# Fitting a minibinder to a DNA glycosylase

A protein surface that mixes aromatic rings with charged and polar groups sets a binder two tasks: cover the greasy parts, and leave no buried polar group without a partner. The site studied here, on DNA-3-methyladenine glycosylase II from Ferrimicrobium, poses both. Nothing is measured in a lab: every structure and every effect is a computed prediction.

Target sequence: MADFYRNYGLPRLYRDSFDPGRSGGHTEQDAFGFLVETLVYQQLSGSSARAILERLDAATGLRAETVAVLTPEELRRIGLSGPKIKTLDRLCRSVSAAQLSQLASLDDASVRAFIEGLYGFGSWSADMFLMFHLQRFDIWPVGDLAMRRSVQRHLSGSVPLLLPELIEHGEQYRPFRSLAAWYFWADDHAQA

Starting binder: NERLEKMLESFKKLAEEETKRFYEMIEKGEEGYSDGQEYFREKHFVKTPENFIQQLKEEIEKN

The binder has 63 residues, forming two helices joined by a loop. Each trial applies mutations to the working design, meaning the best design so far, and is compared with it.

## 1. p.Phe11Lys and p.Leu56Met

With p.Phe11Lys and p.Leu56Met, predicted binding is essentially unchanged. Binder Phe11 rests against target Leu179 and Trp182, whereas lysine finds no stable partner. Met56 keeps the leucine's contacts with target Phe137, Phe176 and Leu179. The binder adopts a different pose, so this is weak evidence that the ring is dispensable. Neither mutation is kept.

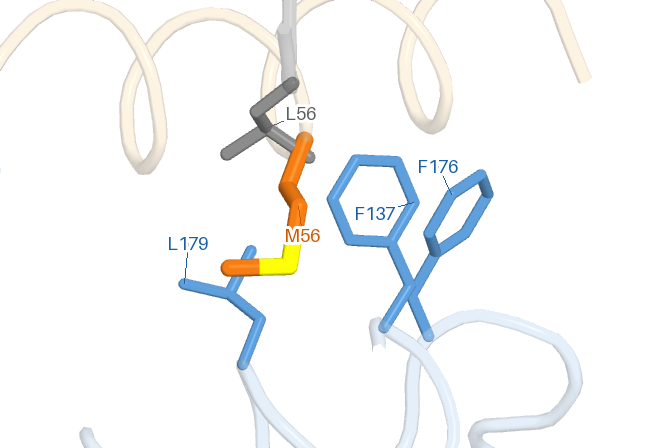
Binder p.Leu56Met, with the old side chain gray, the new one orange, and target Phe137, Phe176 and Leu179 blue. Throughout, dashed lines are the polar contacts of just the one model drawn; a bond that most other predictions lack is treated as absent in the text.

## 2. p.Tyr23Glu and p.Lys43Arg

The predicted effect of p.Tyr23Glu with p.Lys43Arg is about neutral. Glutamate gives up the tyrosine's packing against target Leu10, Pro11 and Tyr14 and its hydrogen bond to the Leu10 backbone. Arginine, positive like lysine, preserves the salt bridge to target Glu37. The pose shifts, and the working design stays as it is.

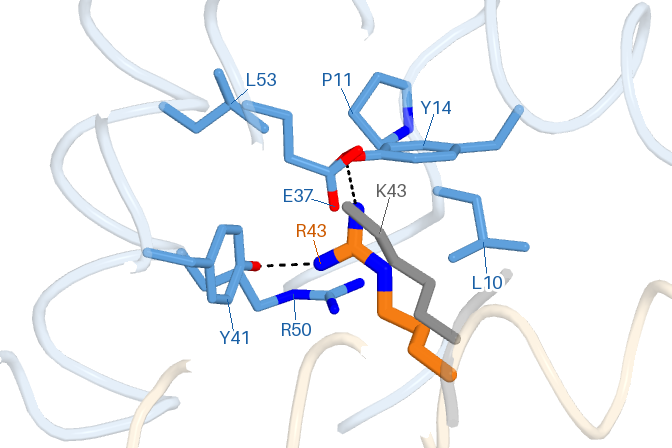
Binder p.Lys43Arg, shown with target Glu37, Tyr41 and Arg50.

## 3. p.Leu14Tyr, p.Phe22Leu and p.Lys47His

Combining p.Leu14Tyr, p.Phe22Leu and p.Lys47His lowers predicted affinity. Beforehand, binder Leu14 nestles against target Trp182, Tyr183 and Ala186, Phe22 meets target Tyr14, and Lys47 grazes target Leu10. The variant cannot be placed reliably and is dropped. Crowding by tyrosine and loss of the phenylalanine ring are both plausible causes.

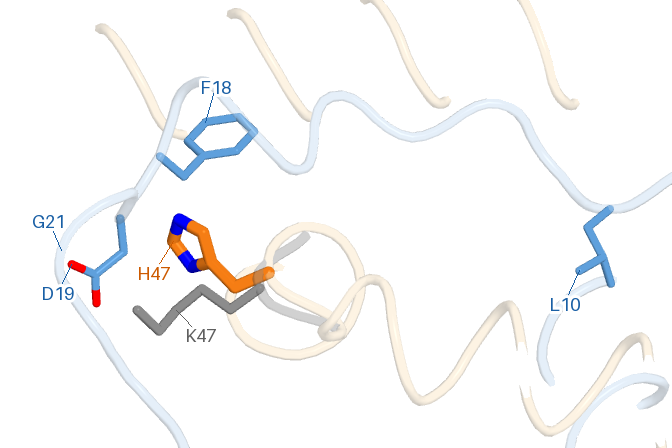
Binder p.Lys47His, shown with target Leu10, Phe18 and Asp19.

## 4. p.Leu4Trp and p.Gly36Thr

The pair p.Leu4Trp and p.Gly36Thr brings a large predicted loss and is discarded. Binder Leu4 touches target Phe176, while Gly36, in the second helix, makes a backbone hydrogen bond to target Leu44. Glycine lets backbones approach closely, which branched threonine may prevent. With no dependable pose, however, the bulky tryptophan is also suspect.

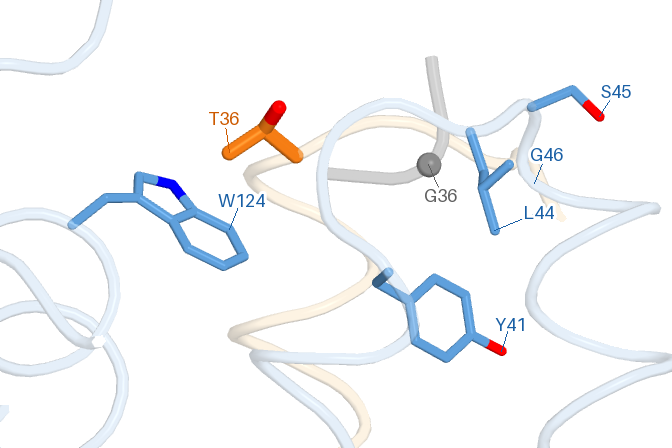
Binder p.Gly36Thr laid onto the earlier pose, with target Leu44, Ser45 and Gly46.

## 5. p.Ala15Ser and p.Gln37Lys

After p.Ala15Ser and p.Gln37Lys, predicted binding is reduced. Binder Ala15 has no lasting target contact, while Gln37 lies against target Trp124. A charge may be unwelcome there, or serine may weaken the first helix, but the new pose is too uncertain to tell. Both are set aside.

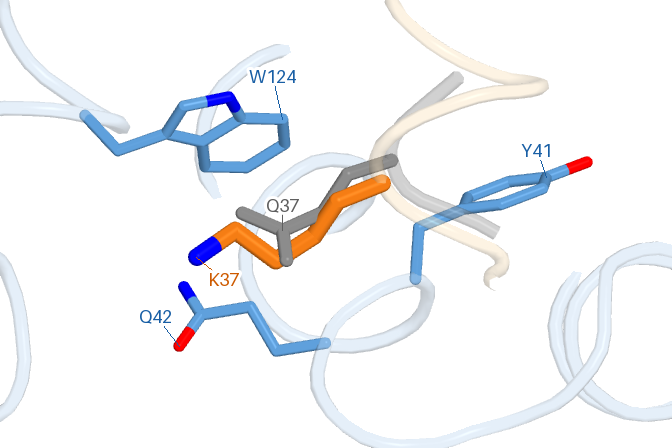
Binder p.Gln37Lys, shown with target Tyr41, Gln42 and Trp124.

## 6. p.Arg3Glu and p.Glu59Val

Introducing p.Arg3Glu and p.Glu59Val gives a predicted gain. Binder Glu59 only brushes target Phe137, whereas valine packs against target Phe18, Ser23 and Phe137. A nonpolar side chain probably suits those rings better than a carboxylate. Yet Glu3 also reaches target Pro11, where arginine has no steady contact, and the pose shifts, so the credit cannot be assigned. Both mutations enter the working design.

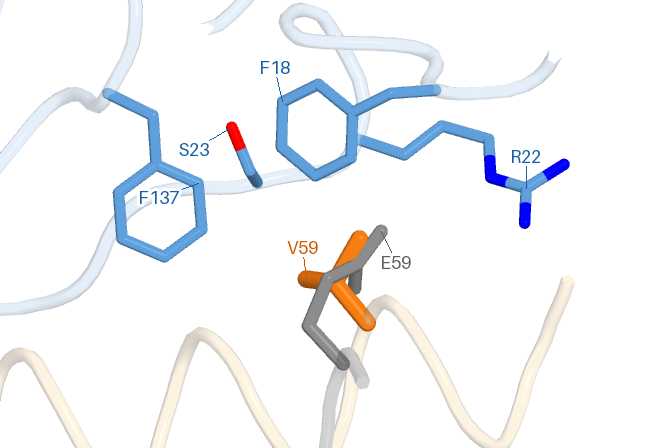
Binder p.Glu59Val, with the old binder laid onto the new pose, and target Phe18, Ser23 and Phe137.

## 7. p.Phe45Trp, p.Phe52Gln and p.Leu56Ile

Together, p.Phe45Trp, p.Phe52Gln and p.Leu56Ile leave predicted affinity about level. Binder position 45 still meets target Trp182. Gln52 loses the phenylalanine's contact with target Leu179 but hydrogen-bonds to target Trp182 and the backbone of Met131 and Arg136, while Ile56 picks up target Leu179. New hydrogen bonds may merely repay the cost of stripping water from polar groups. None of the three is retained.

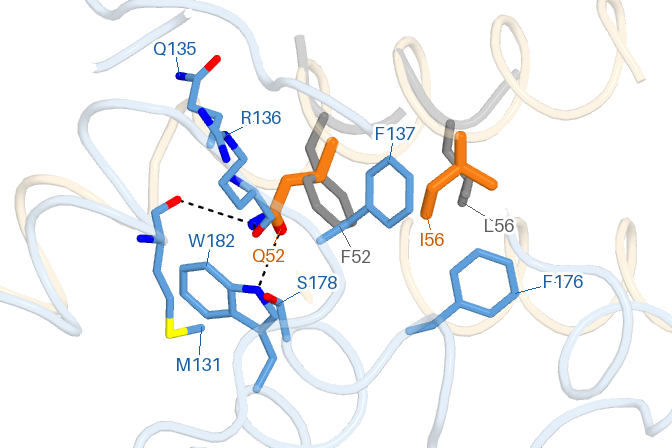
Binder p.Phe52Gln and p.Leu56Ile, shown with target Met131, Arg136, Phe137 and Trp182.

## 8. p.Glu31Asp, p.Ser34Ala and p.Phe52Tyr

With p.Glu31Asp, p.Ser34Ala and p.Phe52Tyr, predicted affinity is higher. Tyr52 keeps the phenylalanine's packing against target Phe137 and Leu179, adds target Gln135, Ser178 and Trp182, and hydrogen-bonds to the target backbone at Met131 and Arg136. Offering a ring and a polar tip together is the likeliest benefit, though it is not tested alone.

In the binder loop, the shorter Asp31 loses a salt bridge to target Arg50, and a backbone bond to target Gly46 passes from position 34 to Tyr33. All three mutations carry forward.

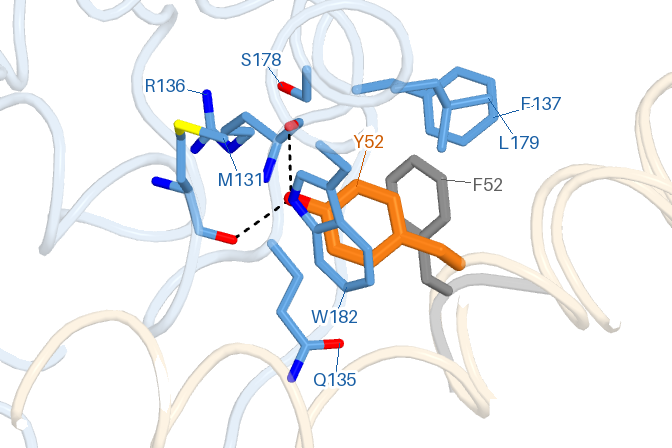
Binder p.Phe52Tyr, shown with target Met131, Arg136, Phe137, Leu179 and Trp182.

## 9. p.Asp35Ser and p.Phe45Gln

The predicted effect of p.Asp35Ser with p.Phe45Gln is positive. Binder Phe45 contacts target Trp182, while glutamine reaches target Phe132 and Trp185 as well. A slender, flexible side chain may fit among these rings better than another ring does. Binder position 35 only skims the target either way, although removing its charge could matter. Both are adopted.

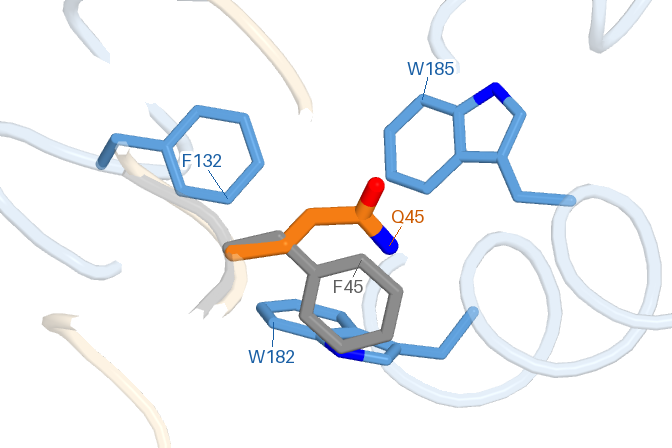
Binder p.Phe45Gln, shown with target Phe132, Trp182 and Trp185.

## 10. p.Tyr39Ile and p.Tyr52His

Under p.Tyr39Ile and p.Tyr52His, predicted binding is sharply reduced. Ile39 keeps target Gly46 but loses the tyrosine's contact with target Tyr41. His52 retains only target Phe137, surrendering the hydrogen bonds to the target backbone and the wider packing. Both replacements seem too short to do a tyrosine's job, and neither is kept.

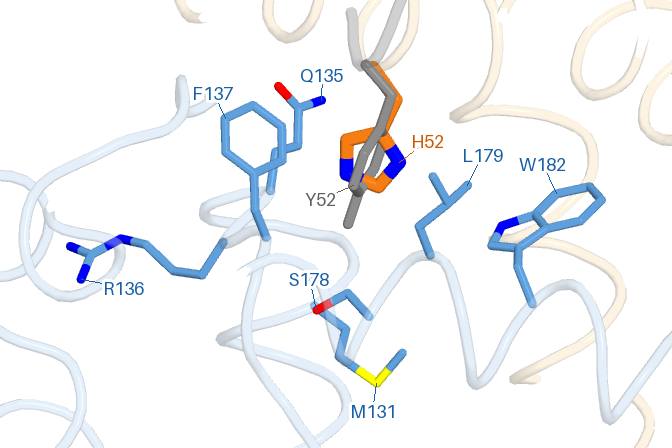
Binder p.Tyr52His, shown with target Met131, Arg136, Phe137 and Trp182.

## 11. p.Lys43Arg and p.His44Trp

Pairing p.Lys43Arg with p.His44Trp causes a large predicted loss, and the working design stands. Binder Lys43 forms a salt bridge with target Glu37, and His44 hydrogen-bonds to the same residue while touching target Phe34 and Phe132. No trustworthy pose emerges for the variant. Since arginine is tolerated in trial 2, albeit in an earlier design, the oversized tryptophan is the likelier cause.

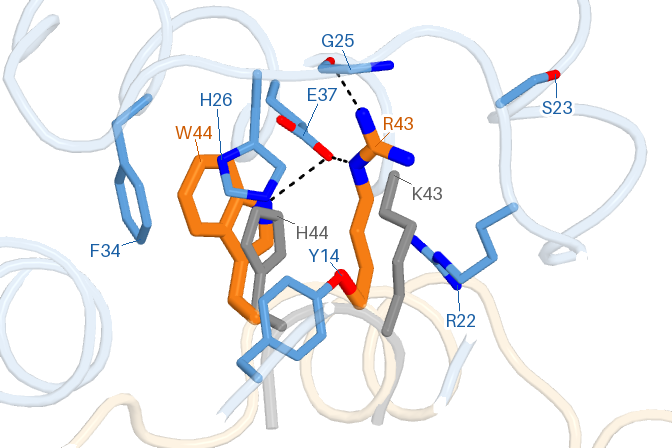
Binder p.His44Trp and p.Lys43Arg, shown with target His26, Phe34 and Glu37.

## 12. p.Lys43Ala and p.Asn51Gln

With p.Lys43Ala and p.Asn51Gln, predicted affinity is much lower. Alanine cannot supply the lysine's salt bridge to target Glu37 or its hydrogen bond to target Tyr41. Lengthening binder Asn51 may also upset its hydrogen bond to target Gln135. The variant's placement is uncertain, leaving both explanations open, and it is dropped.

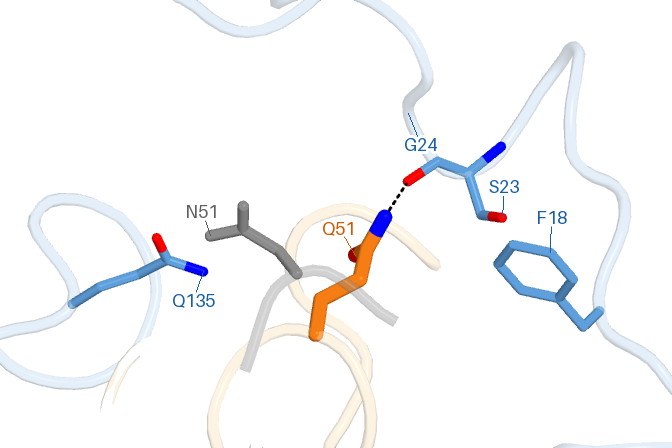
Binder p.Asn51Gln, shown with target Phe18, Ser23 and Gln135.

## 13. p.Gln37Leu and p.Tyr52Gln

The predicted effect of p.Gln37Leu with p.Tyr52Gln is strongly negative, so neither stays. Leucine removes an amide lying against target Gln42 and Trp124, and glutamine removes the ring beside target Phe137, Leu179 and Trp182. No reliable pose shows which matters more. Gln52 is tolerated in trial 7, but there it replaces phenylalanine and has different companions.

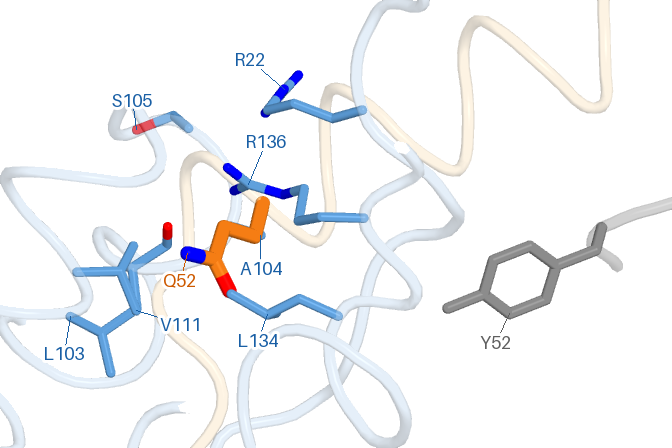
Binder p.Tyr52Gln laid onto the earlier pose, with target Arg22, Leu134 and Arg136.

## 14. p.Glu3Arg, p.Ser35Asp and p.Gln37Glu

Applying p.Glu3Arg, p.Ser35Asp and p.Gln37Glu greatly reduces predicted binding. The first two restore starting residues at positions that now have little target contact. The third puts a carboxylate where binder Gln37 meets target Gln42 and Trp124. Acids at binder positions 35 and 37 might be costly to shield from water, but the pose is unresolved. The set is rejected.

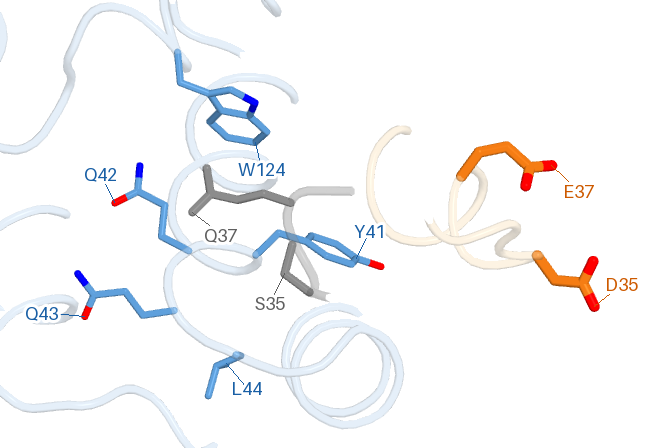
Binder p.Gln37Glu and p.Ser35Asp laid onto the earlier pose, with target Gln42, Leu44 and Trp124.

## 15. p.Phe40Asp and p.Thr48Tyr

From p.Phe40Asp and p.Thr48Tyr comes a steep predicted loss. Binder Phe40 fills a pocket lined by target Phe34, Glu37, Thr38, Tyr41, Trp124 and Met128. Aspartate would probably underfill it and repel target Glu37. Tyrosine might also crowd target Phe132 and Gln135, the threonine's neighbors. The variant has no convincing pose and is not kept.

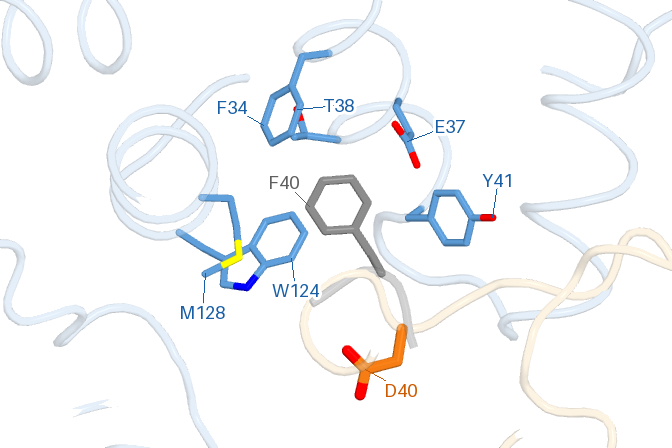
Binder p.Phe40Asp laid onto the earlier pose, with target Phe34, Glu37, Trp124 and Met128.

## 16. p.Glu18Lys and p.Gln45Phe

After p.Glu18Lys and p.Gln45Phe, predicted affinity is far lower. Binder Glu18 touches target Ala186 and hydrogen-bonds to target His189, whereas lysine scarcely reaches either. Phe45 keeps target Phe132 and Trp182 but loses Trp185. This agrees with trial 9, though neither trial isolates position 45. The working design is unaltered.

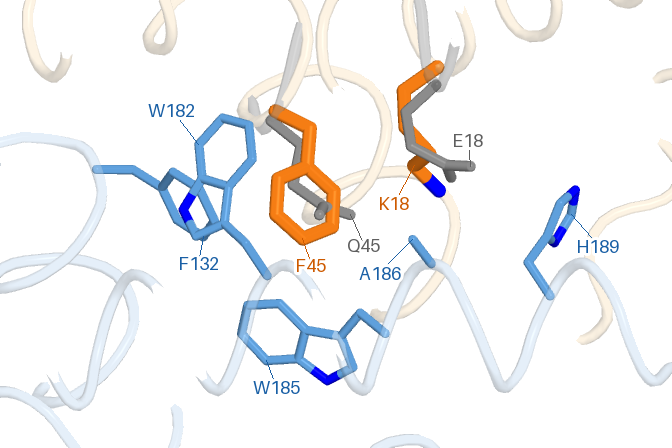
Binder p.Gln45Phe and p.Glu18Lys, shown with target Phe132, Trp182, Trp185 and His189.

## 17. p.Phe40Tyr and p.Arg41Gly

The combination of p.Phe40Tyr and p.Arg41Gly has a strongly negative predicted effect and is discarded. Glycine removes the arginine's salt bridge to target Asp144 and its packing against target Met128, Phe132 and Trp185, and may loosen the helix. Tyrosine adds a hydroxyl that the pocket around binder Phe40 may not accept. With the pose in doubt, either could be responsible.

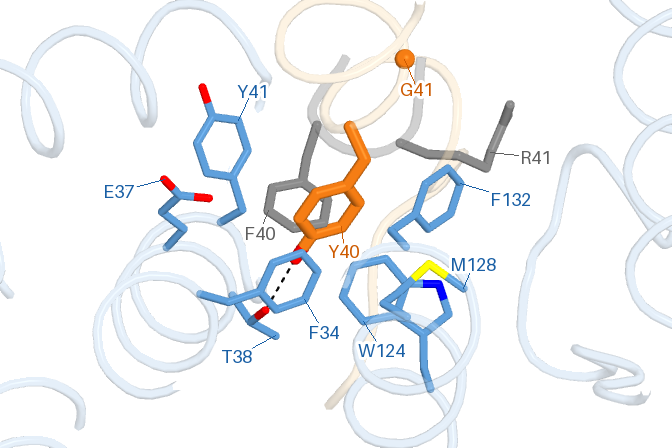
Binder p.Phe40Tyr and p.Arg41Gly, shown with target Phe34, Trp124, Met128 and Phe132.

## 18. p.Glu18Arg and p.Pro49Ala

With p.Glu18Arg and p.Pro49Ala, predicted binding is improved. Arg18 keeps the glutamate's contact with target Ala186 and hydrogen bond to target His189, and also lies against that histidine. Lysine does not manage this in trial 16, suggesting that reach and shape matter more than charge. Ala49 gains a contact with target Trp182, and replacing proline may also steady the second helix. Both are kept.

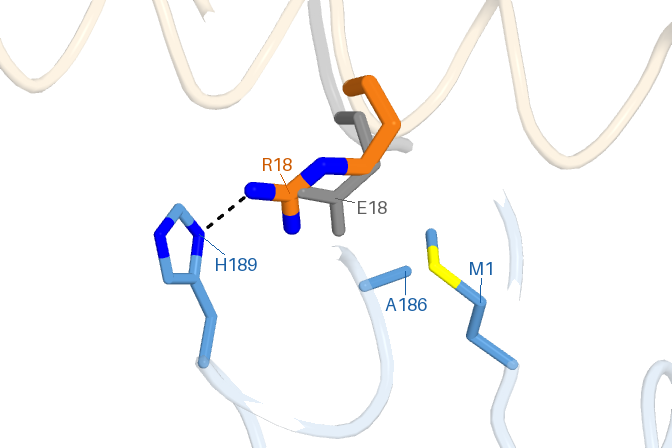
Binder p.Glu18Arg, shown with target Met1, Ala186 and His189.

## The resulting design

The design from trial 18 is the best overall, with predicted affinity far higher than at the start. It carries p.Arg3Glu, p.Glu18Arg, p.Glu31Asp, p.Ser34Ala, p.Asp35Ser, p.Phe45Gln, p.Pro49Ala, p.Phe52Tyr and p.Glu59Val.

Final binder: NEELEKMLESFKKLAEERTKRFYEMIEKGEDGYASGQEYFREKHQVKTAENYIQQLKEVIEKN

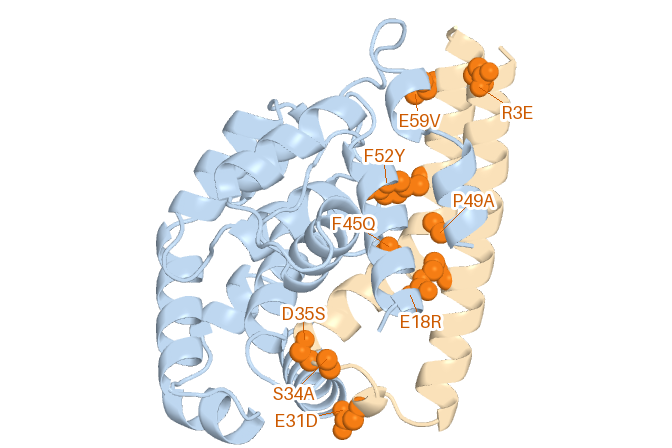
The whole final complex, with the target pale blue, the binder pale orange and side chains that differ from the start as orange spheres.

## What this target wants

Because the mutations come in groups, preferences at single positions are inferences. The binder's second helix carries most of the modelled interface. Near its start, the predictions favor tiny Gly36 against the target backbone, neutral Gln37 beside target Trp124, aromatic Tyr39 against target Tyr41, and Phe40 in the largely hydrophobic pocket. Positive Arg41 and Lys43 pair with target Asp144 and Glu37, respectively, and His44 adds a hydrogen bond to the latter.

Farther along, the predictions favor flexible Gln45 among the target's rings, small Ala49, Tyr52 for both packing and hydrogen bonding, and nonpolar side chains at 56 and 59. On the first helix, hydrophobic Phe11 and Leu14 cover target Trp182, while the long Arg18 reaches target His189.

The predictions disfavor variants that add bulk at binder positions 14, 36 or 44, put charge at 37 or 40, strip the basic side chains from 41 or 43, or shorten the tyrosines at 39 and 52.